# Mutations in a minibinder against a polyketide cyclase from Actinomycetes

Target, polyketide cyclase (possibly a single domain): MWTTGTHVDASPDVVWQILTDLDLWPKWGPTVSRARLTAGPLELGARGTVTTPVGISVPFEITDFEPEHRWAWKVAGIPATAHGVSPQQSGCRVWMSSPVWAPAYLPVLAVAVHRIAEMAEHVNAG

Starting binder: SPSKLFELLLAVFEMMFQYFKLLILLKNGKMDKDDKKEFKSIMKELHDEIQEVDSDDEEELIKKFRKLIKKFNKKMLKLVKKVKAKAQ

Folding the sequences together gives this model.
């Protein structure tokens, strides 16, 4: 996995909420325009549909889920990105990882973590 | 801007496409030792340079990444063409 991340001057709980609220995924995920769960809450084994900005919809499944820490998924049956938050002495670190075969995707994840930091810091400040 | 983000996304997906072409050539035994070494070097350099990009401004971040990915797209395309030419 290739990893990128940034410091967030906000509570790790705020970041975790942003990472796990599917209505917010389009706000920080540059490749996501919509995301929906088939049923139930976001948890290990949860399934849903994610839609790209060009309107292509693909199924996803949550393959790793550690509450308040991290989650990862398969998209269209292929292991995809991982996402997480780690507490720090002040604030937290939001991080995302791409599969070893897709380092070129890291810039997209770098934009995503930057957006999450901005979103979280706006919530915390205001 | 939305158009600059879209240009970055296109460049990223183009590079992922070139990467998969090289993986197919590798799997089919079409890459010699020097080509394999060059492929690994390009990917290592890309990863290292991506980690060095930093900015507080999203538009500047996108601009820097777009420039970086376009640079490595050229390197990847050149390698793909070289490997394919040797395979003919």
């Amino acid at each position: 996995m290739w990893t990128t991340g940034t410091h967030v001057d906000a509570s790790p709980d705020v970041v975790w909420q942003i990472l796990t609220d599917l209505d917010l995924w389009p706000k920080w995920g540059p490749t996501v325009s919509r995301a929906r769960l088939t049923a139930g809450p976001l948890e290990l084994g949860a399934r849903g549909t994610v839609t790209t900005p060009v309107g292509i919809s693909v199924p996803f499944e949550i393959t790793d889920f550690e509450p308040e820490h991290r989650w990862a998924w398969k998209v269209a049956g292929i292991p995809a990105t991982a996402h997480g938050v780690s507490p720090q002495q002040s604030g937290c670190r939001v991080w995302m990882s791409s599969p070893v075969w897709a380092p070129a995707y890291l810039p997209v994840l770098a934009v995503a973590v930057h957006r999450i930091a901005e979103m979280a810091e706006h919530v915390n400040a205001g | 801007s939305p158009s600059k983000l879209f240009e970055l996304l296109l460049a990223v997906f183009e590079m992922m496409f070139q990467y998969f072409k090289l993986l197919i050539l590798l799997k089919n035994g079409k890459m010699d030792k020097d080509d394999k070494k060059e492929f690994k070097s390009i990917m290592k350099e890309l990863h290292d340079e991506i980690q060095e990009v930093d900015s507080d401004d999203e538009e500047e971040l996108i601009k820097k990444f777009r420039k970086l990915i376009k640079k490595f797209n050229k390197k990847m395309l050149k390698l793909v063409k070289k490997v394919k030419a040797k395979a003919q």

All structures and outcomes here are computed predictions, and none has been tested by experiment.

## Binder helix 1 and the target's N-terminal strand

The first mutant changes L to F at position 23, in binder helix 1, and is predicted to bind better than the starting design. Neither side chain makes steady contact with the target, although binder L46 gains a contact with target P103. The larger ring may act indirectly, by adjusting how the binder's helices sit. This mutant becomes the working design.

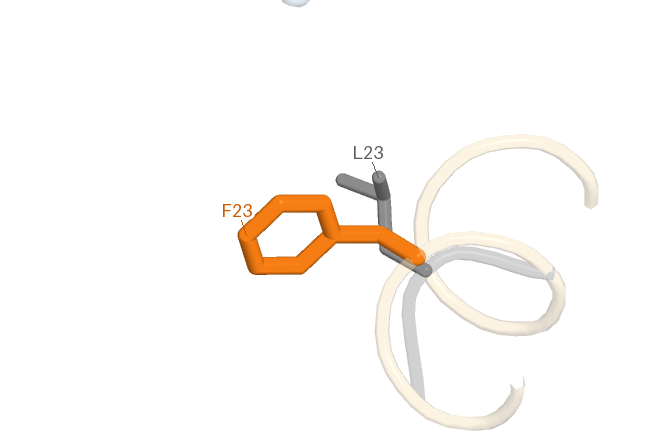
L to F at position 23, with no target residue near enough to draw; in the close-ups, old side chains are gray, new ones orange and target residues blue. Throughout, dashed lines are the polar contacts of just the one model drawn; some don't hold up in repeat predictions, and the text doesn't count them.

Changing L to W at position 5, also in helix 1, is predicted to be strongly deleterious. The leucine rests on target P30, while the tryptophan also reaches target V108, V111 and R115. Binder F65 gains target V111, but binder L9 loses both P30 and V108. The bulky indole may displace a well-fitted neighbor at a cost its added contacts do not repay. L5 is retained.

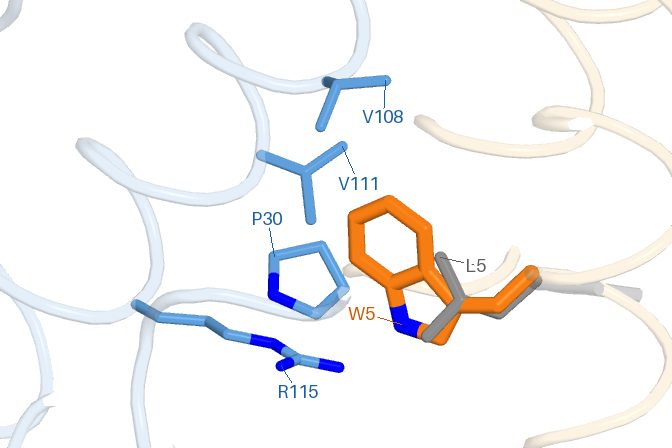
L to W at position 5, with target P30, V108, V111 and R115.

Q to N at position 51, in helix 2, is predicted to be neutral. Both amides hydrogen-bond to the backbone of target T3. The shorter asparagine also touches and hydrogen-bonds to target T4, and binder M43 meets target W2. These additions bring no clear advantage, and the working design keeps Q51.

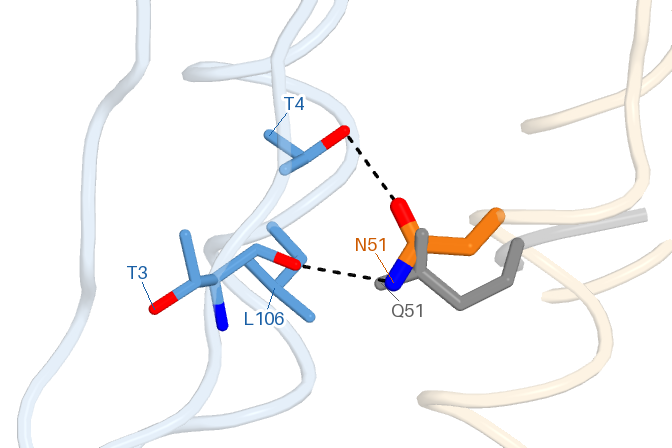
Q to N at position 51, with target T3, T4 and L106.

## The face against the target helix

The next mutant combines L to Y at position 8, M to W at position 16, I to V at position 50 and I to Y at position 69. By the model, it is far less likely to bind. In the working design, binder L8 grazes target P107 and V111, and M16 lies against target Y105. From helices 2 and 3, binder I50 covers target L106 and P107, and I69 covers A104 and P107. The mutant cannot be placed reliably on the target, so its contacts are unknown. Three new aromatic side chains may overcrowd this face, but no single mutation can be blamed, and the set is dropped.

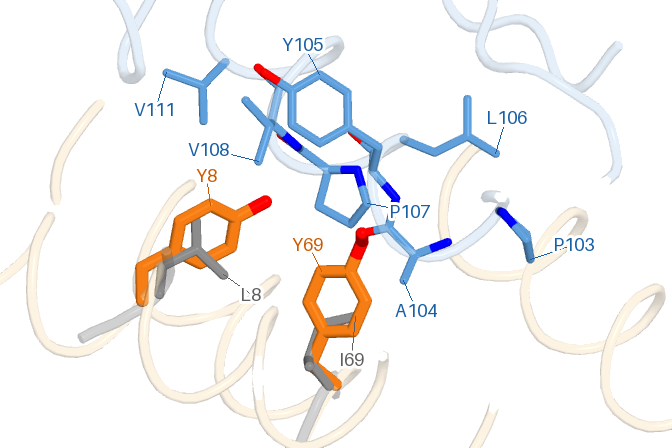
I to Y at position 69 and L to Y at position 8, with target residues including A104, P107 and V111.

F to E at position 65, in helix 3, is expected to hurt. The phenyl ring spans target P107 and A110, whereas glutamate keeps only P107, and binder L9 loses target P30. A likely reason is that a carboxylate gives up water against this nonpolar patch without finding a polar partner. F65 stays.

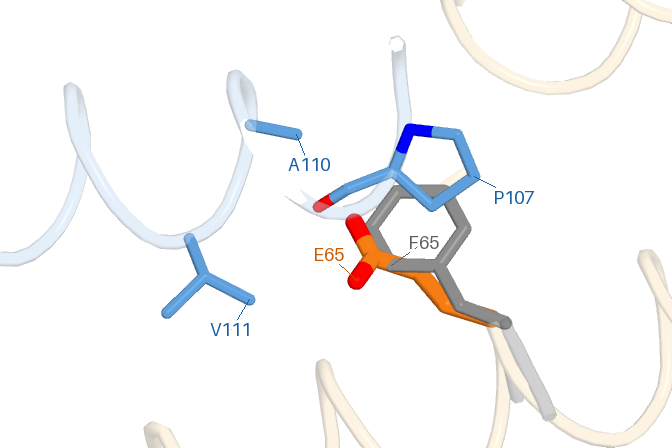
F to E at position 65, with target P107, A110 and V111.

A mutant with F to Y at position 13, M to I at position 15, I to G at position 50 and I to F at position 62 is strongly disfavored by the calculation. In helix 1, position 13 loses its contact with target T31, and position 15 now only brushes target A104. Glycine at position 50 gives up target L106 and P107, while F62 in helix 3 meets target V111 more fully than isoleucine does.

Elsewhere, binder Y19 gains target P103 and binder H47 bonds to the target T3 backbone, but binder L9 loses P30 and V108, and binder L46 loses P103. Glycine plausibly leaves a cavity and loosens helix 2, although its effect is not isolated. None of these mutations is kept.

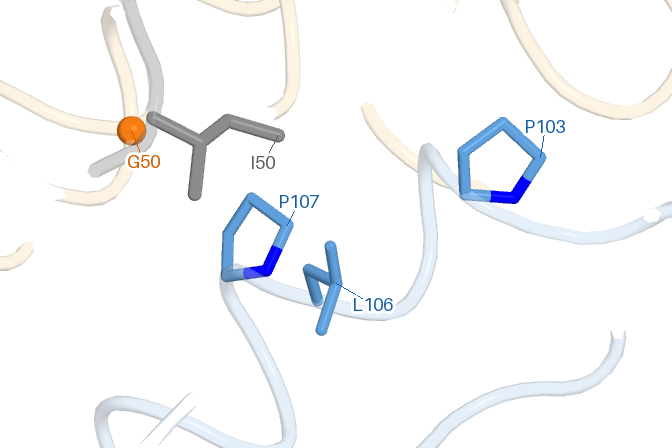
I to G at position 50, with target P103, L106 and P107.

Together, Y to F at position 19, L to N at position 46, D to E at position 56 and E to P at position 58 give a mutant predicted to bind far worse. Beforehand, binder Y19 touches target W101, L46 lies on target P103 and A104, and the binder loop residue D56 skims target H114 and E118. Binder E58 contacts target V111, H114 and R115, forming a salt bridge with the arginine. The mutant's placement is too uncertain to interpret. Proline cannot form that salt bridge and may distort helix 3, and asparagine brings a polar group to a nonpolar site, so either could contribute. The working design is unchanged.

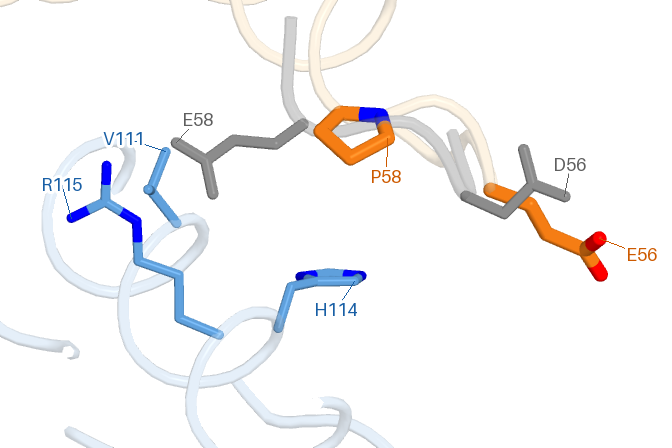
E to P at position 58 and D to E at position 56, with target V111, H114 and R115.

On its own, Y to F at position 19 leaves predicted binding about the same. Without its hydroxyl, this helix 1 ring exchanges target W101 for P103 and A104, and binder M43 gains target W2. The preceding loss therefore probably involves the other three mutations. F19 is not adopted.

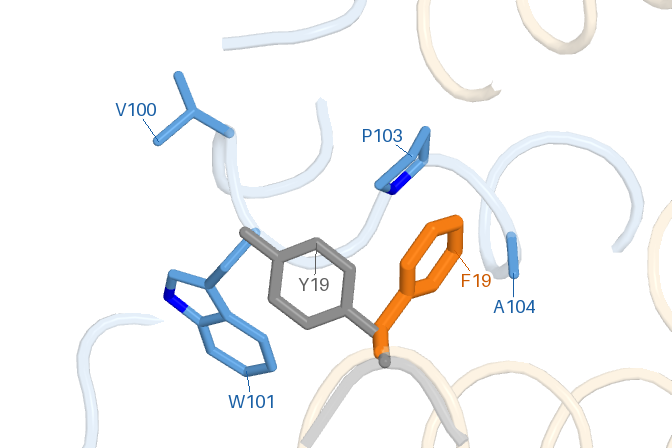
Y to F at position 19, with target V100, W101, P103 and A104.

Another mutant combines L to F at position 26, I to V at position 50, Q to N at position 51 and L to M at position 61. The calculation favors it. Position 26, in helix 1, has no lasting target contact with either residue. Binder V50 preserves the contacts with target L106 and P107, and N51 again adds target T4 to its bond with the T3 backbone. In helix 3, position 61 keeps target H114 and trades V111 for A110.

Nearby, binder M43 gains target W2, H47 bonds to the target T3 backbone and F65 gains target V111, while binder I69 loses target A104. Because N51 alone is predicted to be neutral, the benefit presumably comes from the other mutations or from the combination. All four enter the working design.

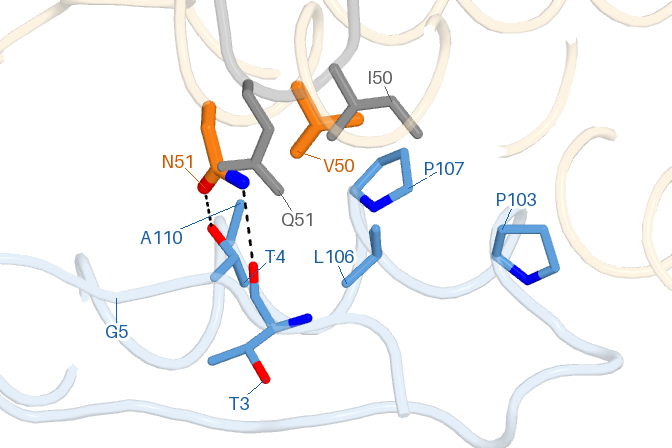
I to V at position 50 and Q to N at position 51, with target residues including T3, T4, L106 and P107.

## The target's W101 loop and the surrounding surface

Y to E at position 19 is predicted to be beneficial. In the current working design, the tyrosine rests on target P103. Glutamate contacts target A102, P103 and A104 and hydrogen-bonds to the A104 backbone. Binder K44 also gains target W2, and I69 recovers target A104. That alanine lies in the first turn of a target helix, where backbone NH groups lack their usual partners and the helix dipole favors negative charge. The carboxylate probably caps this helix, which neither aromatic side chain is well suited to do. E19 is carried forward.

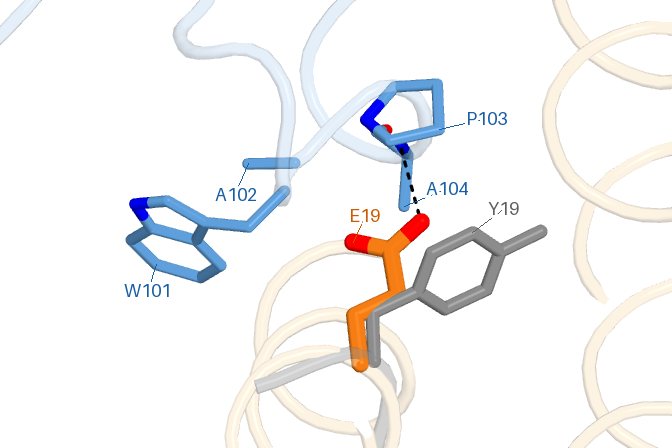
Y to E at position 19, with target W101, A102, P103 and A104.

With F to Q at position 23, the design is about as likely to bind, by the model. Binder F23 by now leans on target W101, and glutamine does the same, suggesting that this contact does not require a ring. The working design keeps F23.

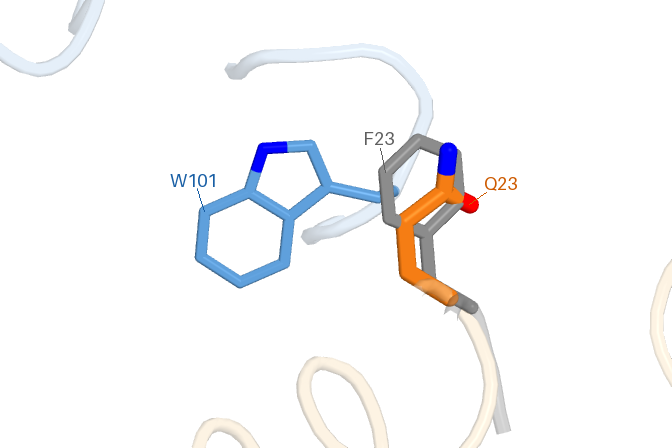
F to Q at position 23, with target W101.

L to M at position 9, in helix 1, is expected neither to help nor to hurt. Leucine bridges target P30 and V108, while methionine holds only P30. Losing the V108 contact thus seems insufficient to explain the large predicted losses in earlier mutants that also lack it. L9 remains.

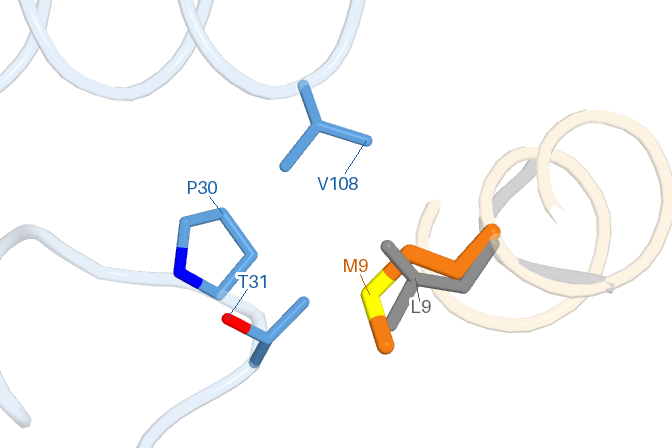
L to M at position 9, with target P30, T31 and V108.

Changing H to S at position 47, in helix 2, makes little difference to the prediction. Histidine touches target W2 and L106 and bonds to the T3 backbone, whereas serine retains only W2. The lost bond appears dispensable, perhaps because binder N51 still holds the same strand. The mutation is not kept.

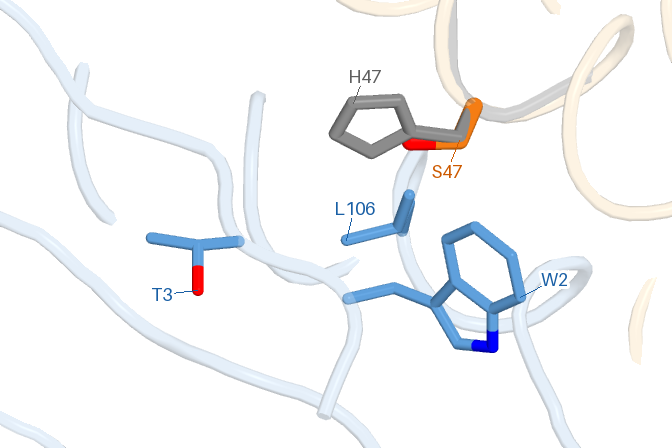
H to S at position 47, with target W2, T3 and L106.

F to Y at position 65 is neutral in the calculation. Both rings cover target P107, A110 and V111, although binder M61 loses A110 in the mutant. Set beside the glutamate result, this suggests that the patch favors a broad nonpolar surface and tolerates an added hydroxyl. F65 is retained.

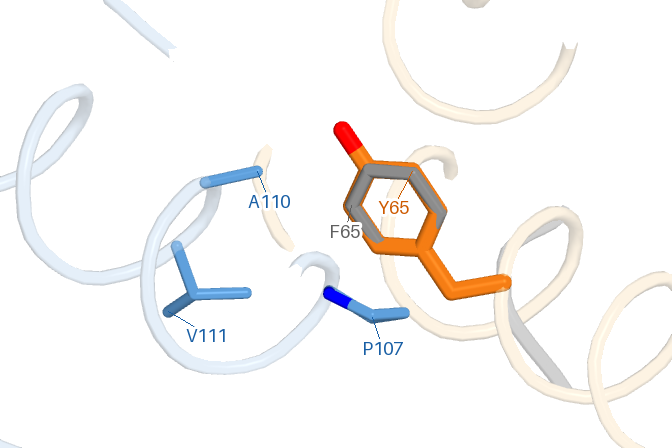
F to Y at position 65, with target P107, A110 and V111.

The mutant with L to Y at position 25, in helix 1, is predicted to bind about as well as the working design. Neither residue engages the target consistently, which fits the lack of effect. L25 stays.

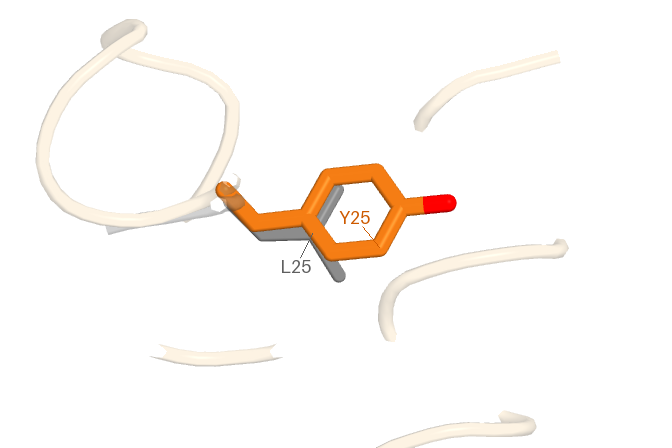
L to Y at position 25, with no target residue near enough to draw.

Combining E to G at position 19, F to T at position 20, N to F at position 51 and I to L at position 69 is expected to hurt greatly. Binder G19 loses target A102, P103 and A104, including the backbone hydrogen bond, and T20 loses the phenylalanine's contact with target W101. Binder F51 gives up the bonds to target T3 and T4. Binder L69 keeps target P107 but not A104, and L9 loses target V108. Releasing the loop, helix start and strand together probably explains the size of the effect, although the contributions cannot be separated. The mutant is discarded.

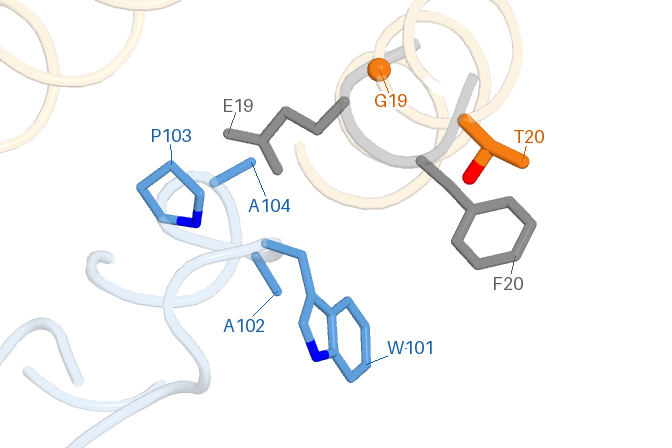
E to G at position 19 and F to T at position 20, with target W101, A102, P103 and A104.

## The complete interface

The best design overall carries E19, F23, F26, V50, N51 and M61. It is predicted to bind far better than the starting design, and its interface is modelled with confidence.

Final binder: SPSKLFELLLAVFEMMFQEFKLFILFKNGKMDKDDKKEFKSIMKELHDEVNEVDSDDEEEMIKKFRKLIKKFNKKMLKLVKKVKAKAQ

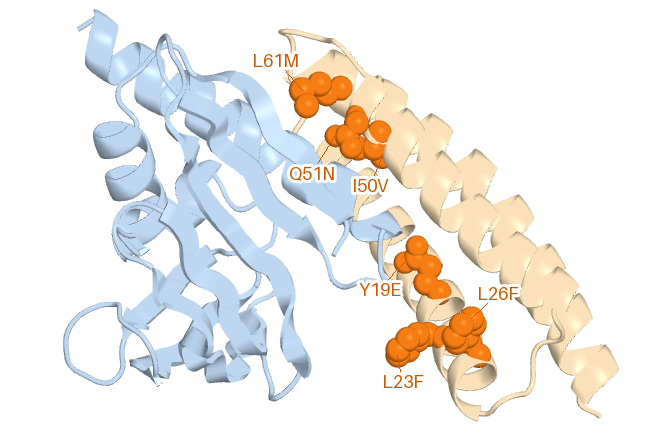
The whole final complex, with the target pale blue, the binder pale orange and side chains that differ from the start as orange spheres.

The predictions favor a closely fitted nonpolar face along the target helix from P103 to V111, supplied by binder V12, M15, M16, L46, V50, M61, F65 and I69. Position 65 suits an aromatic ring, either F or Y, and both I and V at position 50 reach target L106 and P107. Binder L5, L9 and F13 extend this face to the target loop at P30 and T31, while binder M16, F20 and F23 meet target W101.

Among polar contacts, the best supported is glutamate at binder position 19, bonded to the backbone at the start of the target helix. An amide at position 51, Q or N, suits the target strand at T3. Binder E58 pairs with target R115, although its contribution is never isolated. Binder positions 9, 23, 25 and 47 tolerate the substitutions tried.

The calculation disfavors tryptophan at position 5 and glutamate at position 65. With less certainty about the individual causes, it also disfavors combinations that crowd the nonpolar face with aromatics, reduce contacting residues to glycine, or pair a polar residue at position 46 with proline at position 58. Extra contacts alone do not ensure better predicted binding: the favored designs keep the nonpolar fit intact and place hydrogen-bonding side chains where the target's backbone is exposed.